# Tuning a nanobody against a DUF177 protein

The target is a DUF177 domain-containing protein from Acholeplasmataceae.

Target sequence: MKWSLQQLKKFNNEVHEFSYEPNLKARTLETHDILDIKSLHVEGTLKEISFNRFEVLFTITGILVLEDAVTLEEIDYPVDLECEEICDTQMNADEDIYFIEKNTLDLDELVWINIILHKPMRVSNSD

Starting nanobody: QVQLQESGGGLVQAGGSLRLSCAASGTTYRIKLMGWYRQAPGKERELVASIIRRGITQYADSVKGRFTISRDNAKNTVYLQMNSLKPEDTAVYYCAVKVLLGSGGGIFEDYWGQGTQVTVSS

Here is the predicted structure of the unmutated complex.
């Protein structure tokens, strides 16, 4: 799910609700510990909070398939994440914001980033 | 490069309380997630609690209502207030942080503390 800046402006500073099931299975190849995604549901709200700055509040529910760090077997790992992202068309390295690149807000990318942020940290087996 | 300094572990009787601290040095706002994991003898390391820079928290079900995670962004310090401690909470507790790399989203570098022993006697 993506919005252009033009589409975002049509919400006219009102809360826009969304609900969808992203297909992020191919993104698991970017990791070494997420083997699959069995289900993923995302719902939330988007609102312009100042000029070209948007607040996205969303929940991620679903099941990740992770590799067990000890047994190396597949584990079904349920997720239920509450997420908030502040998105802006102006990049500012001093702020905790998501840069809206090419005037496109990519909700699939926000969902992916938050999955990677909140997934369990893997203990190194090499030592 | 992030360095983690943990403190606050020790021995306590069941029903008691402890407060863990972990101070991170290095970068100031690239530390997106701070938290605590624990590892009991013969068990896997498990997430106890985490907190992101904005204050959104997660807890393991086994500690909900007893443990409170908090964060001081100005000091890059994470705290774990552990109340109503049980013998099952006995473990080495590890400070954990995720640092955002570069300007792109979704690439994080993970750092572990050395661990601090928490022992809850019955």

All structures and outcomes here are computed predictions, not experimental measurements.

## Trial 1

Do the binder mutations Arg53 to Lys, Gln58 to His and Gly105 to Tyr raise affinity?

Prediction: No, they reduce it, so the starting design stays.

In CDR3, Tyr105 gains backbone hydrogen bonds to target Ile97 and Tyr98. In CDR2, Lys53 still rests against target Asp96, but His58 loses glutamine's hydrogen bond to target His118, which may contribute to the decline.

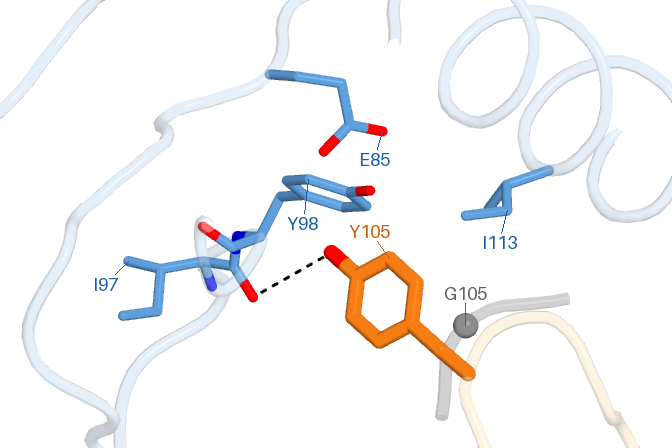
Gly105 to Tyr near target Glu85, Ile97, Tyr98 and Ile113, with the old residue gray, the new orange and the target blue. The close-ups each come from a single predicted structure, whose polar contacts are dashed; the description keeps to bonds found in a majority of the models.

## Trial 2

Is binding gained or reduced with Tyr29 to Asp, Lys32 to Glu and Arg54 to Phe?

Prediction: Sharply reduced.

Lys32 had formed a salt bridge with target Asp96, Arg54 had bonded to that residue's backbone, and Tyr29 had touched target Asp94. The variant cannot be placed reliably, but this acidic loop plausibly repels the added carboxylates.

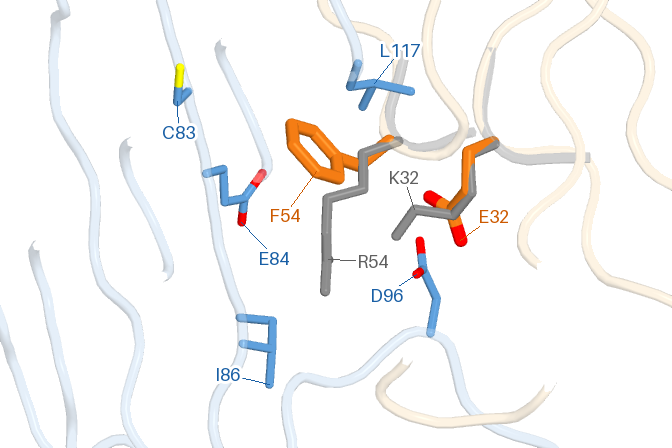
Arg54 to Phe and Lys32 to Glu, overlaid on the earlier complex near target Glu84, Ile86 and Asp96.

## Trial 3

What verdict would you give Arg53 to Phe with Arg54 to Ser?

Prediction: Favourable; binding goes up, and both mutations carry forward.

Phe53 keeps the packing against target Asp96, while the short Ser54 gives up arginine's contacts. Elsewhere, binder Arg30 settles against target Glu95 and Asp96, and binder Ser103 against target Met91, which may compensate.

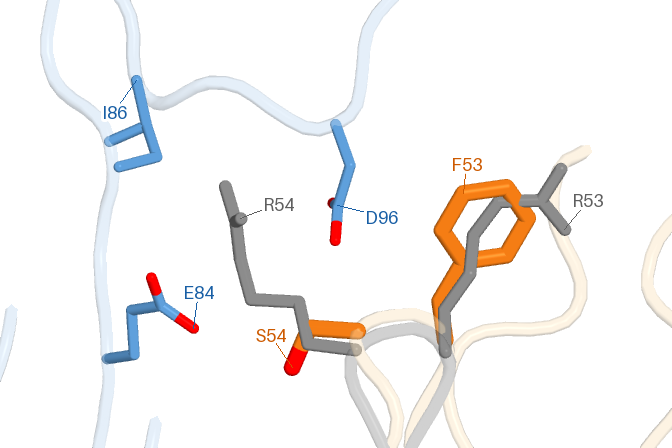
Arg54 to Ser and Arg53 to Phe near target Glu84, Ile86 and Asp96.

## Trial 4

Do Ile56 to Tyr and Gly105 to Tyr make the binder stick better?

Prediction: No, they make binding much worse.

Ile56 had only grazed target Glu82 and Glu84, and Gly105 target Ile113. Two added rings might crowd the interface, but there is no dependable model of this complex to show it.

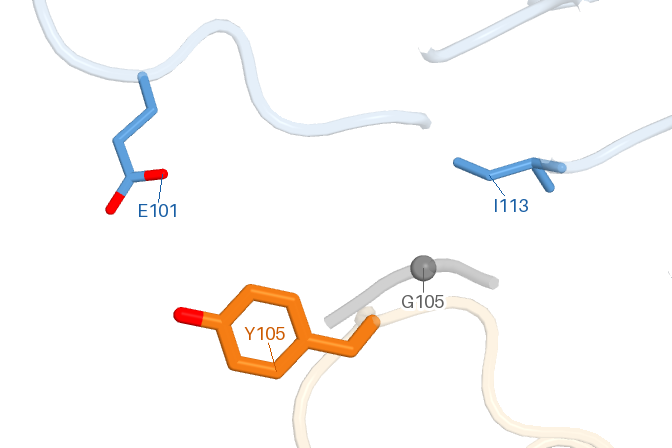
Gly105 to Tyr, overlaid on the earlier complex near target Glu101 and Ile113.

## Trial 5

Is the variant with Phe53 to Glu, Lys98 to Leu and Phe108 to Leu stronger than the best design so far?

Prediction: No, far weaker.

Lys98 and Phe108 had both engaged the target helix at Ile116 and Leu117. The new arrangement is uncertain, but leucines may fit there poorly, and Glu53 would put an acid beside target Asp96.

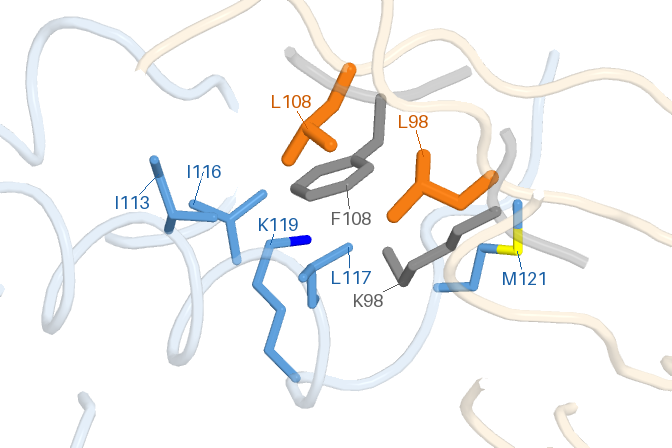
Phe108 to Leu and Lys98 to Leu near target Ile113, Ile116, Leu117 and Met121.

## Trial 6

Do Phe53 to Gly, Val97 to Thr and Tyr111 to Arg bring a gain of affinity?

Prediction: No, affinity falls steeply.

Glycine removes the ring that lay against target Asp96. Val97 and Tyr111 had hardly reached target Met121, so they may instead support CDR3's shape. Without a trustworthy structure, the cause stays open.

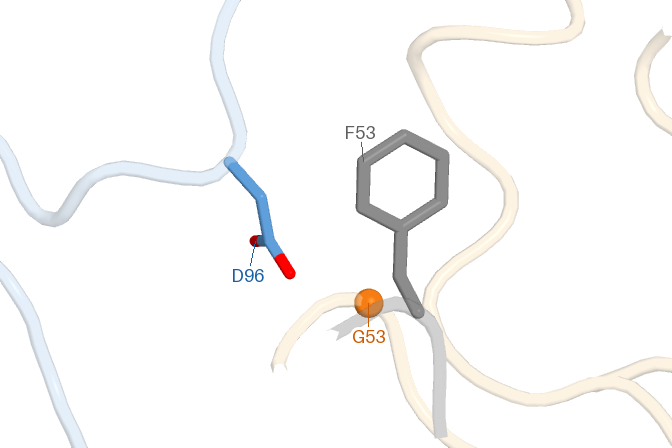
Phe53 to Gly beside target Asp96.

## Trial 7

Is binding gained or reduced with Phe53 to Asp and Ser103 to Arg?

Prediction: Neither; it is about unchanged, and the pair is not kept.

Arg103 trades serine's contact with target Met91 for a salt bridge to target Asp96 and hydrogen bonds to the neighbouring backbone. However, Asp53 brings a like charge near Asp96, and binder Arg30 loses its bond to target Glu95. These effects may cancel.

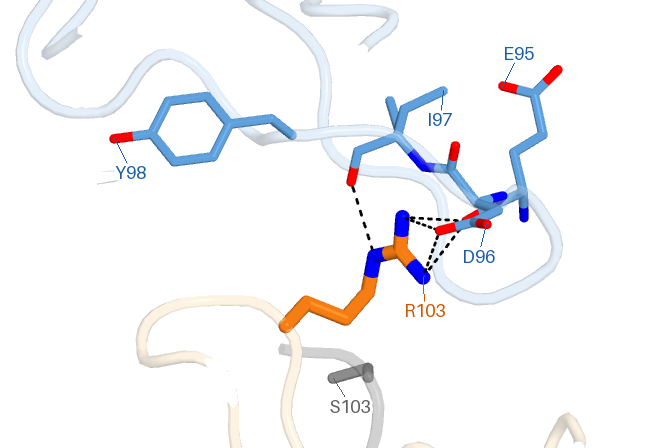
Ser103 to Arg near target Glu95, Asp96 and Ile97, with the old binder overlaid on the new complex.

## Trial 8

What is your verdict on Lys98 to Leu alone?

Prediction: Strongly unfavourable; binding drops a long way.

Lys98 had hydrogen-bonded to the backbone of target Ile116 and lain along Leu117 and Met121. Leucine, shorter and lacking the amine, merely brushes Ile116. The binder shifts, and its Gln58 loses the bond to target His118. Lysine's reach and polar tip apparently matter, despite nearby target Lys119.

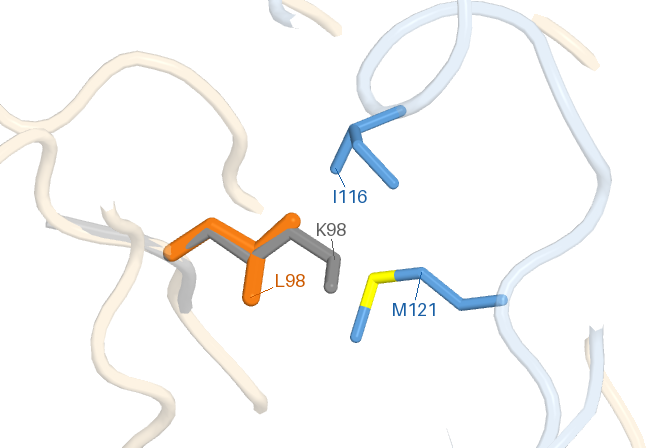
Lys98 to Leu near target Ile116 and Met121, with the old binder overlaid on the new complex.

## Trial 9

Do Arg30 to Tyr, Lys32 to Tyr and Phe53 to His give a stronger binder than the best design so far?

Prediction: No, a much weaker one.

Arg30 had bonded to the backbone of target Asp94 and Glu95, while Lys32 and Phe53 met Asp96. No convincing complex emerges, possibly because CDR1 loses the positive charges that complement this loop.

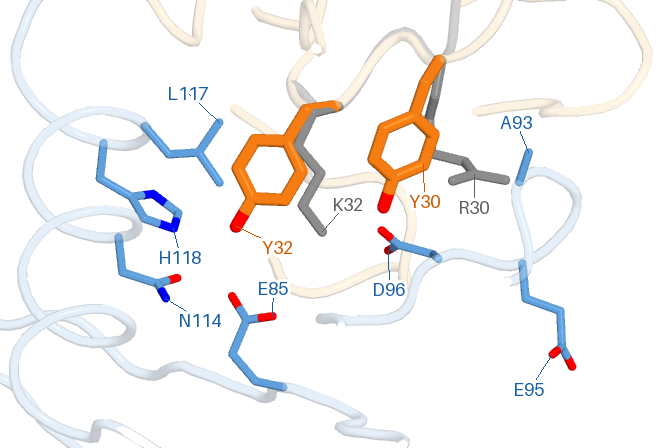
Arg30 to Tyr and Lys32 to Tyr, overlaid on the earlier complex near target Glu95, Asp96 and Leu117.

## Trial 10

Would you expect better sticking with Ala96 to Leu, Ser103 to Val and Phe108 to Ile?

Prediction: No, binding is far worse.

Binder Ala96 had sat against target Met121, Ser103 against target Met91, and Phe108 across the target helix. Leucine may be too bulky, or isoleucine a poor substitute for the broad ring, though the variant's placement is unresolved.

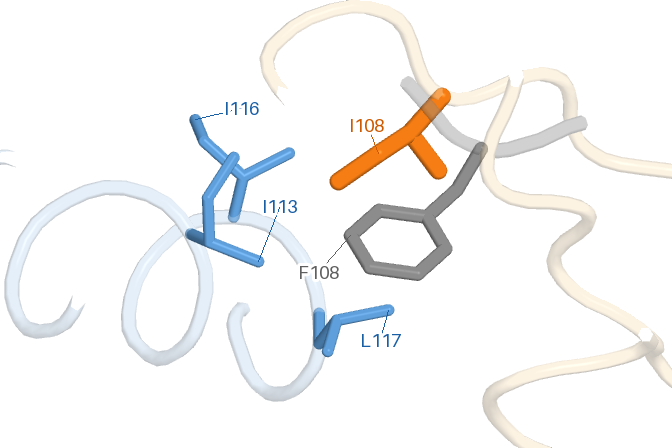
Phe108 to Ile near target Ile113, Ile116 and Leu117.

## Trial 11

Do Lys32 to Pro, Phe53 to Tyr and Phe108 to Met improve affinity?

Prediction: No, they reduce it greatly.

Proline cannot keep the salt bridge to target Asp96 and may distort CDR1, while methionine removes the aromatic face from the target helix. The model is too uncertain to apportion blame.

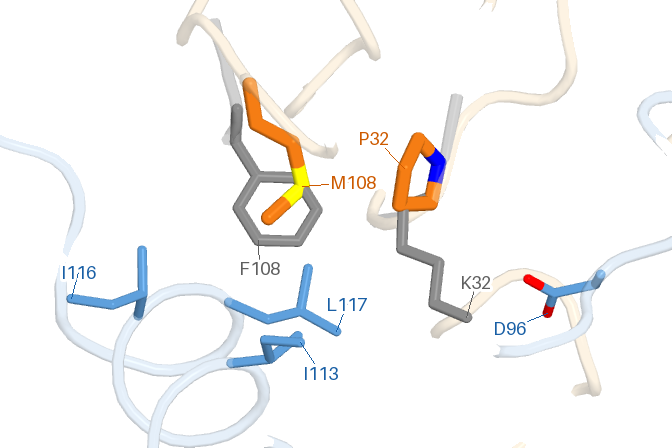
Phe108 to Met and Lys32 to Pro, overlaid on the earlier complex near target Asp96, Ile116 and Leu117.

## Trial 12

Is binding gained or reduced with Ile52 to Thr, Ser54 to Arg and Gly105 to Tyr?

Prediction: Gained, and all three carry forward.

The restored Arg54 packs against target Glu84 and Ile86 and forms a salt bridge with Asp96. Tyr105 hydrogen-bonds to target Glu85 and covers Ile97, Tyr98 and Ile113, where glycine offered almost nothing. Thr52 remains peripheral. Tyr105 also appeared in the losing trials 1 and 4, so its companions seem to matter.

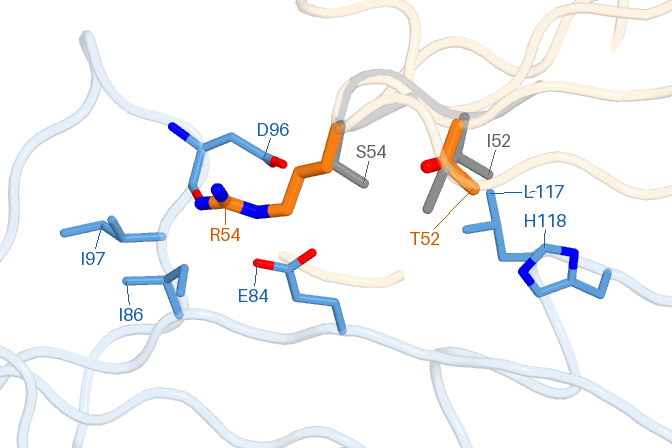
Ser54 to Arg and Ile52 to Thr near target Glu84, Ile86, Asp96 and His118.

## Trial 13

How would you judge Arg30 to Pro, Arg54 to Thr and Tyr105 to Phe?

Prediction: Very unfavourable; binding falls sharply.

Both arginines' hydrogen bonds to the target's acidic loop disappear. Phe105 lacks the hydroxyl that bonded to target Glu85 and loses most of its packing too. Any of these losses could contribute.

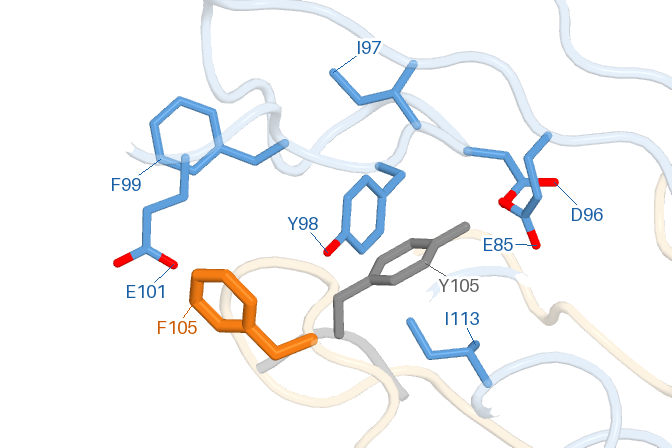
Tyr105 to Phe near target Glu85, Ile97, Tyr98 and Ile113.

## Trial 14

Do Val97 to Leu, Lys98 to Arg and Asp110 to Lys help the binder stick?

Prediction: No, they make binding worse.

Arg98 adds backbone hydrogen bonds to target Leu117 and Lys119, and Lys110 to target Arg122, Ser124 and Ser126, while Leu97 stays marginal. These gains do not explain the decline, though extra positive charge may suit this basic stretch poorly.

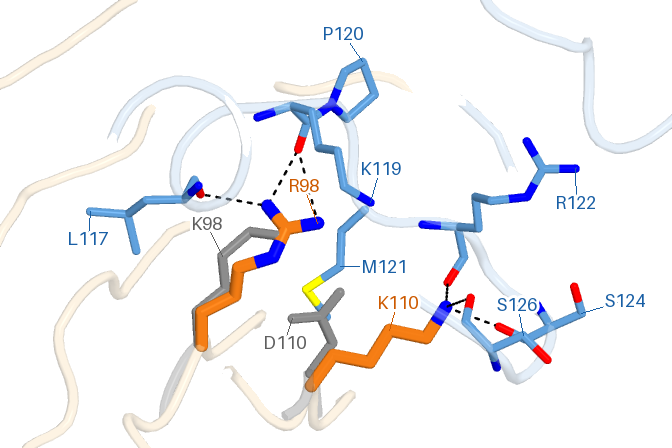
Lys98 to Arg and Asp110 to Lys near target Leu117, Lys119, Met121 and Arg122.

## Trial 15

Is the variant with Arg30 to Asn, Phe53 to His and Asp110 to Ile stronger than the best design so far?

Prediction: No, far weaker.

His53 and Ile110 preserve the packing against target Asp96 and Met121, respectively. The shorter, neutral Asn30 loses the backbone bonds to target Asp94 and Glu95, making it a likely but unproven cause.

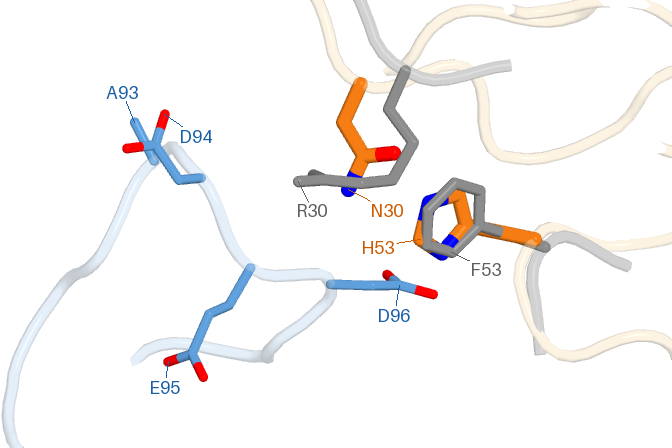
Arg30 to Asn and Phe53 to His near target Asp94, Glu95 and Asp96.

## Trial 16

Is Gly104 to Ser a gain-of-affinity mutation?

Prediction: Yes, affinity improves, and Ser104 is kept.

Neither residue makes lasting contact with the target, and binder Trp112 loses its packing against target Val123, so contacts do not explain the gain. Serine might restrain the glycine-rich CDR3.

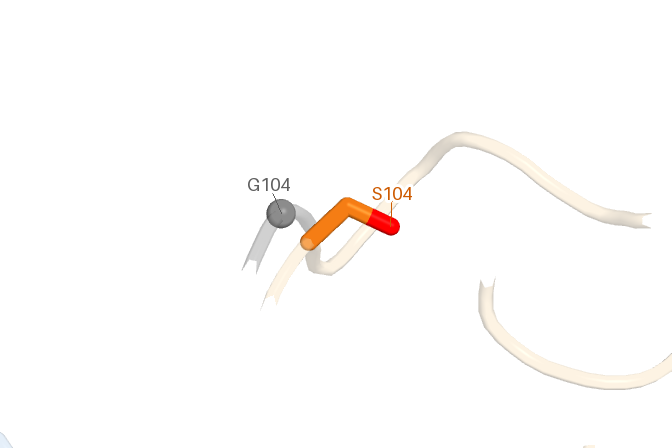
Gly104 to Ser, with no target residue close enough to draw.

## Trial 17

Is binding gained or reduced with Asp110 to Pro?

Prediction: Neither; it stays about level, and Asp110 remains.

Proline lies against target Met121 as aspartate did. Binder Lys98 gains backbone hydrogen bonds to target Ile116, Leu117 and Lys119, yet these bring no clear benefit.

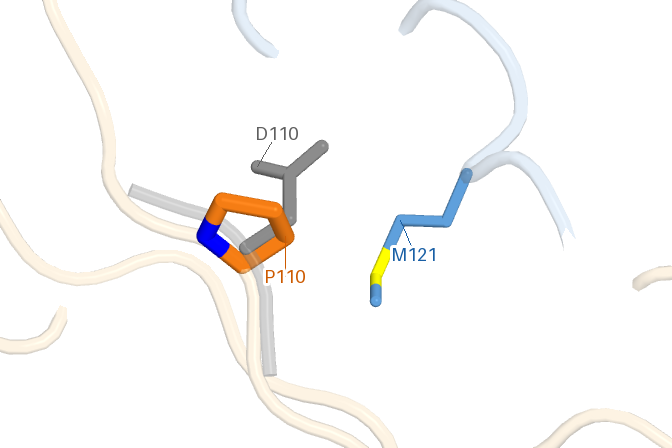
Asp110 to Pro beside target Met121.

## The resulting design

The best design overall comes from trial 16 and is predicted to bind far better than the start, with a confidently modelled interface. It carries Ile52 to Thr, Arg53 to Phe, Gly104 to Ser and Gly105 to Tyr.

Final sequence: QVQLQESGGGLVQAGGSLRLSCAASGTTYRIKLMGWYRQAPGKERELVASITFRGITQYADSVKGRFTISRDNAKNTVYLQMNSLKPEDTAVYYCAVKVLLGSSYGIFEDYWGQGTQVTVSS

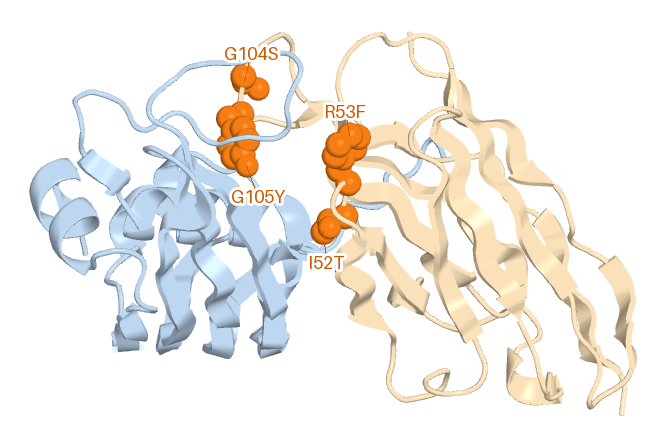
The final complex, with the target pale blue, the binder pale orange and side chains that differ from the start as orange spheres.

## What this target wants

Around the target's acidic Asp94 to Asp96 loop, the predictions favour long, positive binder side chains: Arg30, Lys32 and, in the final context, Arg54. Phe53 packs alongside them. Against the target helix and nearby residues, they favour aromatic Tyr105, whose hydroxyl can reach target Glu85, together with Phe108 and Lys98. Binder Tyr37, the small Ala96 and Trp112 surround target Met121.

Single mutations support lysine over leucine at binder position 98 and serine over glycine at 104; the other preferences are inferred from combined mutations or modelled contacts. The predictions discourage placing acids opposite the acidic loop, stripping CDR1 of positive charge, removing the Phe108 ring and, more tentatively, adding positive charge near target Lys119 and Arg122.